# Fitting a minibinder to an Azospirillum carrier domain

The surface this binder covered was made of two helical stretches and the loop between them. One helix offered a patch of leucine, valine and isoleucine side chains, with an arginine and a glutamate nearby. The loop and the second helix were more polar, with an aspartate, a glycine, serines and a tyrosine. This surface belonged to a carrier domain-containing protein from an unclassified Azospirillum.

Target sequence: MAVIRQVEAAIRTALFDPDILVDEQTTAADVDGWDSLSHVRIILEIEKRLGISIDGSEASYVKTVGELVDLIGRILSRSGKVIQR

The starting minibinder, 63 residues long: SEFIKFIFDILRSLPDMSEEELEETLEFFEKEIKENKDPFEIRYAAAAYELTKEELEKKKKAQ

Predicted structure:
Amino acid sequence: MAVIRQVEAAIRTALFDPDILVDEQTTAADVDGWDSLSHVRIILEIEKRLGISIDGSEASYVKTVGELVDLIGRILSRSGKVIQR
Amino acid sequence: SEFIKFIFDILRSLPDMSEEELEETLEFFEKEIKENKDPFEIRYAAAAYELTKEELEKKKKAQ
């Protein structure tokens, strides 16, 4: 499954909203319920789903879903995994 | 921020903490919310407080 679809699934889980759709340009402001608390929940859910550890400082500064996908892709690449954006 | 990185390290450890450790963690974040001077760090400390409180309540309900 592409990284962006995994991010979308994590957002849906963290916000309890199965209808959320995201693309690379989506920001937290575009998504109802995405605030600092839920941002932390989203990051932790991604970590659980993908079996990775995301630097909390880097995660706190991403502006778009695309930037989050890029950050995750870099982590997965360091672990030798094949990545589909 | 090194502090936000530290917050996430704490949050990853919550499931493994005892009730006493969770209570100490709540006190730590409560102090940070009150005394920290960086609004960005305060927001993350407040989020961490809520997540820690959730974990403590979960452990109190478990047998």

The binder met the target mainly through its first and third helices. Each new design made one mutation in the best design so far and was compared with it. All structures and binding effects described here were computed, and none was measured.

## The aromatic contacts and their neighbors

The first design, Phe40Ser, changed a phenylalanine on the binder's third helix that rested against target Ser60 and Tyr61. The mutation was predicted to be harmless, ranking about level with the start, and was not kept. The serine had no steady partner, binder Ile4 came away from target Ser60, and binder Phe8 picked up target Leu44. The phenyl ring at position 40 apparently contributed little on balance.

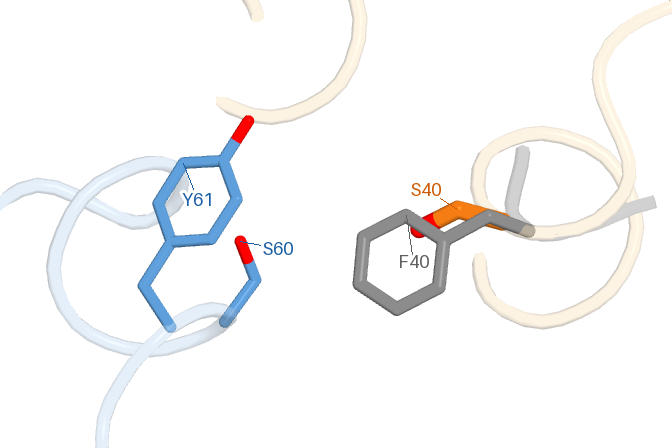
Phe40Ser beside target Ser60 and Tyr61, with the old side chain in gray, the new one in orange and target residues in blue. Throughout, dashed lines are the polar contacts of just the one model drawn; the text follows the consensus of the predictions, so the two can differ.

Leu11Tyr replaced a first-helix leucine that only grazed target Val40 and Leu44. Predicted binding was far weaker, and the binder could no longer be placed on the target with confidence. There may have been too little room for a long, hydroxyl-tipped ring beside these nonpolar residues.

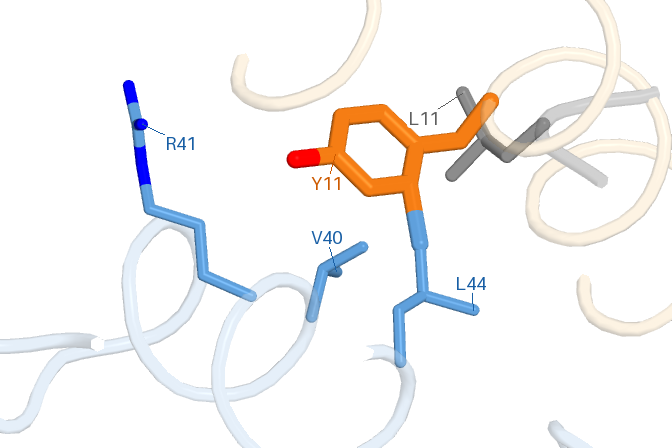
Leu11Tyr with target Val40, Arg41 and Leu44.

Phe40Tyr added a hydroxyl to the ring lying against target Ser60 and Tyr61. This design ranked far worse than the start. The tyrosine touched Ser60 and hydrogen-bonded to its side chain and backbone, but lost Tyr61. Since serine had given up Tyr61 at no apparent cost, the likelier problem was fitting the longer side chain.

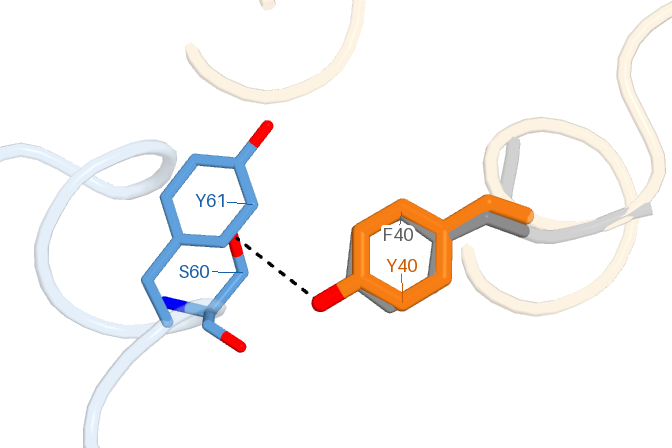
Phe40Tyr with target Ser60 and Tyr61.

One turn along the third helix, Tyr44Arg swapped out a ring that leaned on target Val40 and Ser60. The result was a much poorer predicted binder. Arginine kept the Val40 contact and hydrogen-bonded to target Ser36 and Ser60, while binder Phe8 gained target Leu44 and binder Ile4 lost Ser60. A flexible, charged chain was probably a poor substitute for a broad ring next to valine.

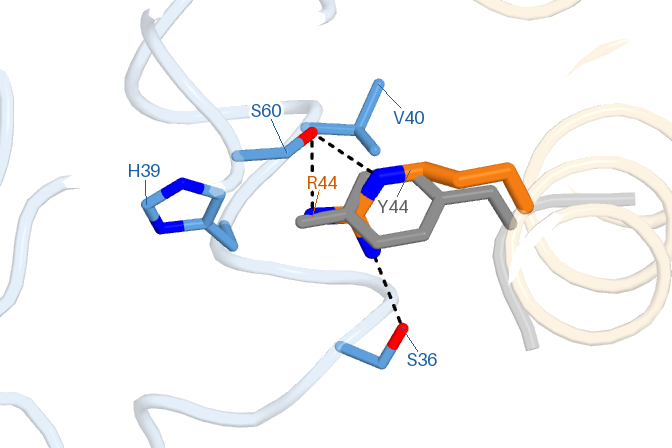
Tyr44Arg with target Ser36, His39, Val40 and Ser60.

At the binder's N-terminus, Ser1Tyr altered a residue whose backbone hydrogen-bonded to target Ser57. It was predicted to be very harmful. The backbone bond survived, and the tyrosine both lay against and hydrogen-bonded to target Tyr61. Binder Ile4 lost target Ser60, but that had also happened in the harmless Phe40Ser, so the contacts did not explain the drop.

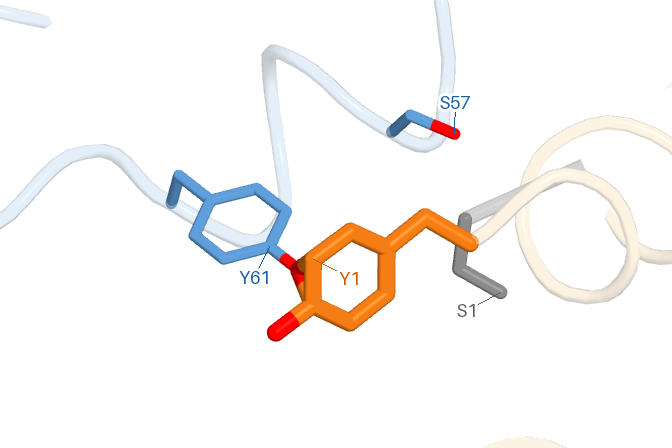
Ser1Tyr with target Ser57 and Tyr61.

## The arginine facing the target's loop

Arg12Leu changed a first-helix arginine that formed a salt bridge with target Glu47 and a hydrogen bond to the backbone of target Ile54. The design ranked far below the start, and no reliable binding arrangement emerged. A leucine side chain has neither a charge nor a hydrogen-bond donor, so the mutation probably removed a polar anchor.

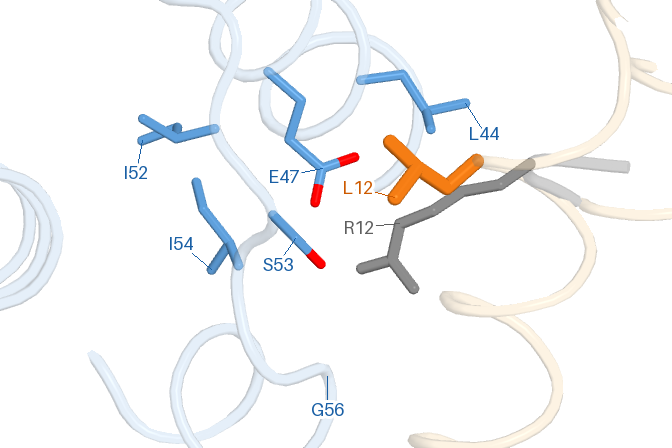
Arg12Leu with target Leu44, Glu47, Ile54 and nearby residues.

Arg12Ile put a different branched hydrocarbon in place of the same link to target Glu47 and Ile54. Predicted binding was again far weaker, with the binder's position uncertain. Together, these results suggested that nonpolar bulk could not stand in for arginine's reach and charged tip.

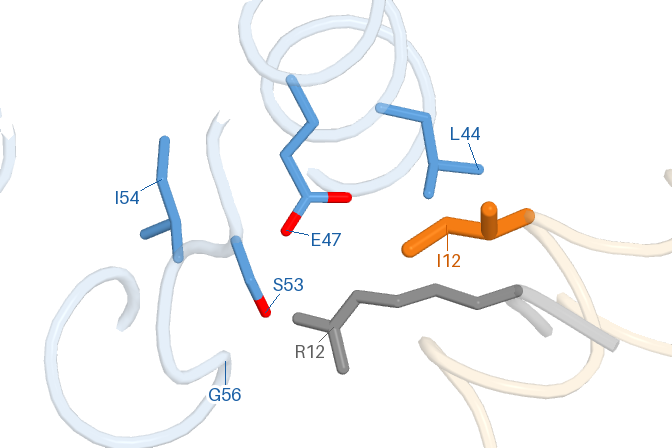
Arg12Ile with target Leu44, Glu47, Ser53, Ile54 and Gly56.

## The phenylalanine between the target's helices

Phe8Trp enlarged a ring on the binder's first helix that nestled against target Val40, Ile43 and Gly56. It made a far poorer predicted binder. Yet tryptophan kept those partners, added Leu44, and hydrogen-bonded to Ser60 and the Gly56 backbone. Elsewhere, binder Lys5 settled against target Ser57 and binder Ile4 left Ser60. The larger ring may have shifted the helix unfavorably, though the contacts alone gave no clear reason.

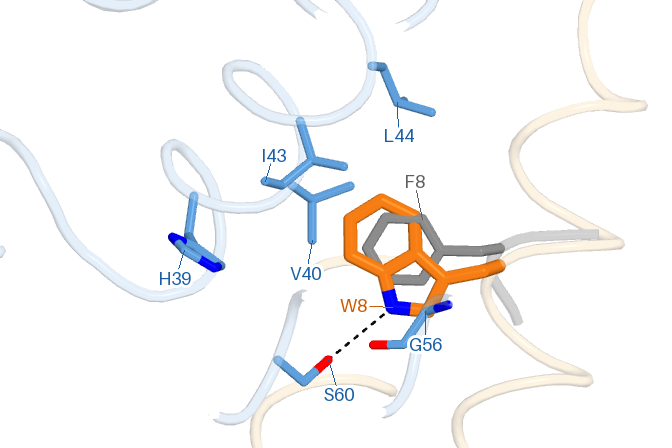
Phe8Trp with target His39, Val40, Ile43, Leu44, Gly56 and Ser60.

Phe8Leu offered target Val40, Ile43 and Gly56 a smaller side chain that was still hydrophobic. This design ranked far worse and yielded no trustworthy model of the complex. Glycine has no side chain and so leaves room for a flat ring to approach the backbone, a space that leucine may have filled poorly.

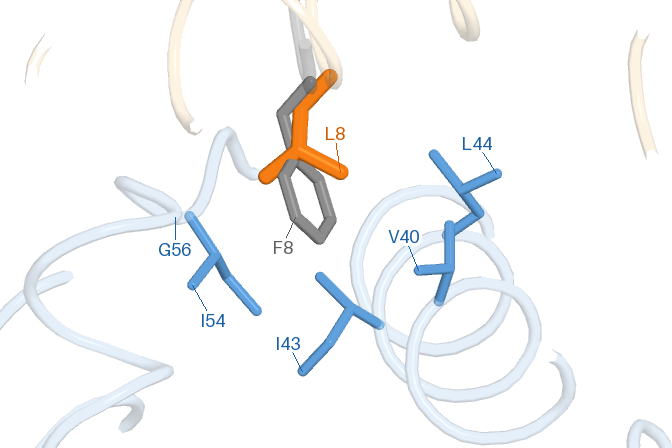
Phe8Leu with target Val40, Ile43, Leu44, Ile54 and Gly56.

Phe8Ala cut the ring covering that same patch down to a methyl group. The mutation was predicted to be strongly harmful, and the binder's placement was again unresolved. Alanine was presumably too short to span the gap between the target's helices.

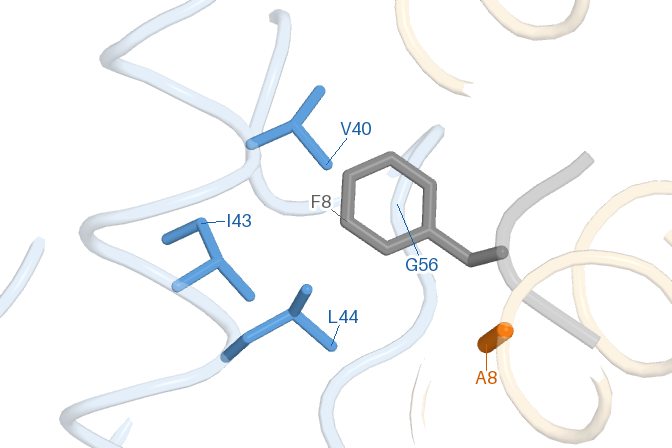
Phe8Ala with target Val40, Ile43, Leu44 and Gly56.

With Phe8His, the ring against target Val40, Ile43 and Gly56 became smaller and polar. Predicted binding was much weaker than for the start. Histidine reached Ile43 and Gly56 but missed Val40. Binder Leu11 gained target Leu44, while binder Ile4 and Tyr44 lost target Ser60 and binder Phe40 lost target Tyr61. Taken together, the substitutions pointed to a site suited to phenylalanine's particular size, flatness and nonpolar character.

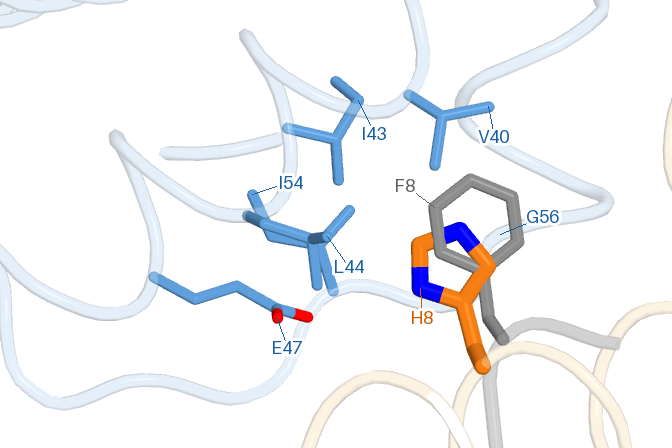
Phe8His with target Val40, Ile43, Gly56 and surrounding residues.

## Around the target's aspartate and along its leucine patch

Lys5Ser shortened a first-helix lysine that made only glancing contact with target Asp55 and Ser57. The design ranked better than the start and became the best design so far, so Ser5 was carried forward. The serine hydrogen-bonded to Asp55 and to the backbone of Ser57. Lysine might seem the natural partner for an aspartate, but a long, mobile side chain is costly to hold still. A hydroxyl close to the helix probably suited this short gap better.

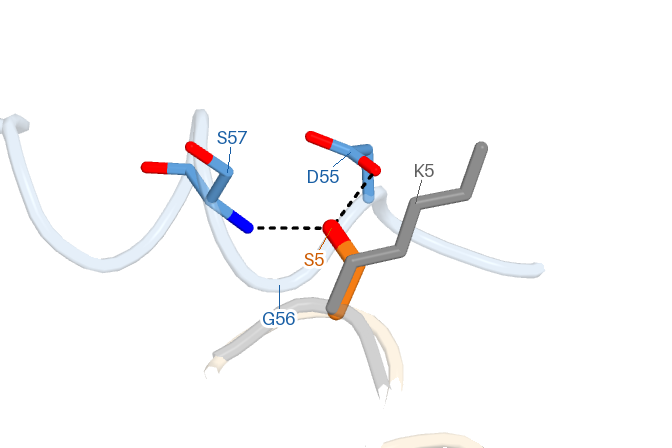
Lys5Ser with target Asp55, Gly56 and Ser57.

On the third helix, Glu50Gln removed the charge from a glutamate lying against target Leu37. Predicted binding was essentially unchanged from the Lys5Ser design, and the glutamate stayed. Glutamine touched Leu37 too, suggesting that this contact depended on the similar shape of the side chains more than on charge.

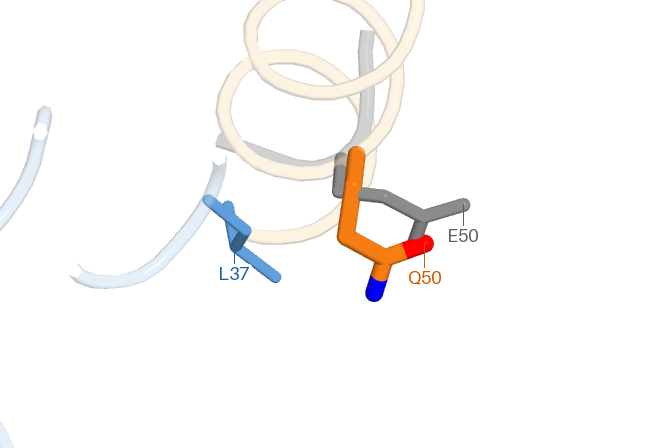
Glu50Gln with target Leu37.

Arg12Leu was then made with Ser5 in place, again replacing the arginine that engaged target Glu47 and the Ile54 backbone. It ranked far worse than the best design so far, with no dependable placement of the binder. The serine's hydrogen bonds nearby evidently could not make up for the arginine.

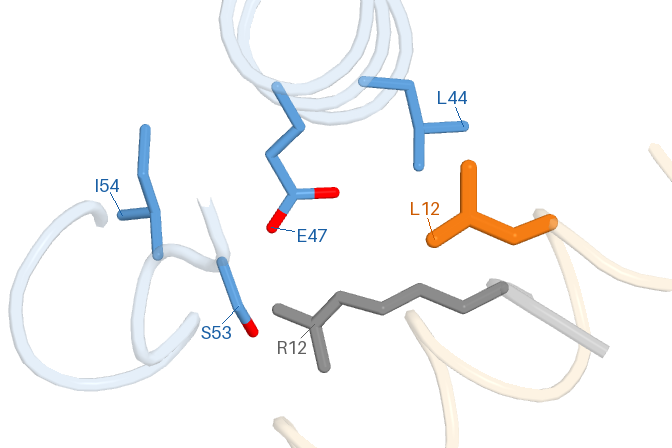
Arg12Leu in the Ser5 binder, with target Leu44, Glu47, Ser53 and Ile54.

## The face of the third helix

Arg43Ala trimmed a binder arginine that rested on target Ser36. The mutation was predicted to be harmless but brought no clear gain, and it was not carried forward. Alanine only brushed Ser36. Unlike Arg12, this arginine had made no salt bridge or hydrogen bond to the target, which may be why it was dispensable.

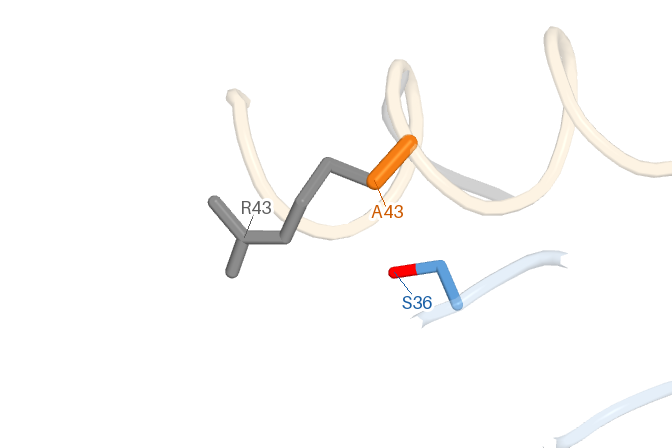
Arg43Ala with target Ser36.

Leu51Arg replaced a binder leucine tucked among target Leu37, Val40 and Arg41. The design was a far poorer predicted binder, and how it would sit on the target was unclear. The likely cause was a positive charge placed against nonpolar side chains and close to the target's own arginine.

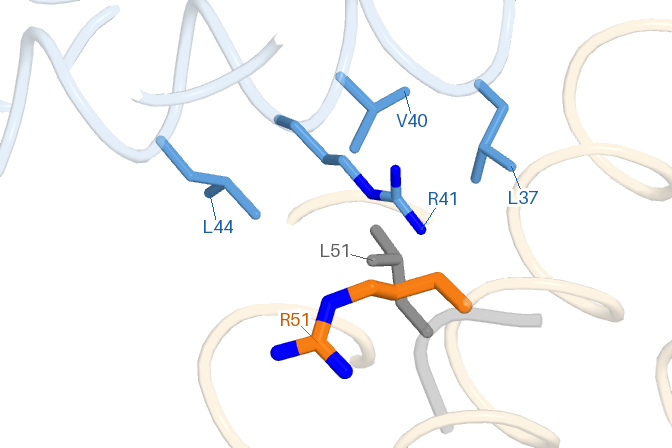
Leu51Arg with target Leu37, Val40, Arg41 and Leu44.

Phe40His exchanged the phenyl ring against target Ser60 and Tyr61 for an imidazole. Predicted binding was stronger than with Lys5Ser alone, and the mutation was kept. Histidine stayed in contact with both residues and added a hydrogen bond to Ser60. Serine had lost the packing, and tyrosine had bonded to Ser60 while losing Tyr61, so a compact polar ring may have allowed bonding and packing together without crowding. Those earlier designs lacked Ser5, however, which made the comparison imperfect.

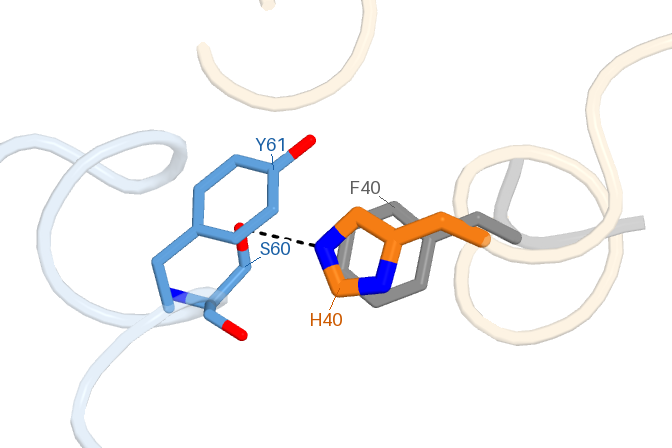
Phe40His with target Ser60 and Tyr61.

## The whole interface

The best design overall was Lys5Ser + Phe40His. It ranked far better than the start, and its interface was predicted with confidence.

Final sequence: SEFISFIFDILRSLPDMSEEELEETLEFFEKEIKENKDPHEIRYAAAAYELTKEELEKKKKAQ

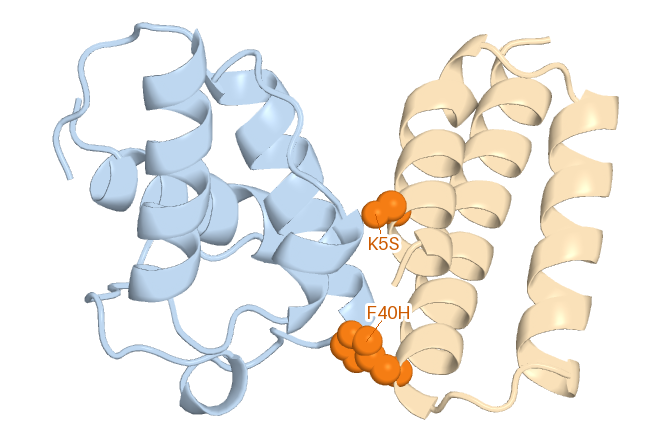
The final complex, with the target in pale blue, the binder in pale orange and the side chains from Lys5Ser + Phe40His as orange spheres.

For this target, the predictions favored a closely fitted hydrophobic center. That meant phenylalanine at binder position 8 against target Val40, Ile43 and Gly56, tyrosine at 44 over target His39, Val40 and Ser60, and leucine at 51 among target Leu37, Val40 and Arg41. Beside this center, they favored arginine at 12 to tie the binder to target Glu47 and the Ile54 backbone.

On the polar side, they favored compact hydrogen-bonding residues: serine at binder position 5 for target Asp55 and Ser57, and histidine at 40 for target Ser60 and Tyr61. Binder positions 43 and 50 tolerated alanine and glutamine, respectively. Binder Ile4 and Ala47 added packing and binder Glu54 formed a salt bridge with target Arg41, but none of these was mutated, so their importance remained untested.

The predictions argued against larger, smaller or polar replacements for binder Phe8, aliphatic residues at 12, arginine at 44 or 51, and tyrosine at 1, 11 or 40. Several of those mutations added hydrogen bonds and still ranked far worse. New bonds accompanied stronger predicted binding only where the side chain was compact and the existing packing was preserved.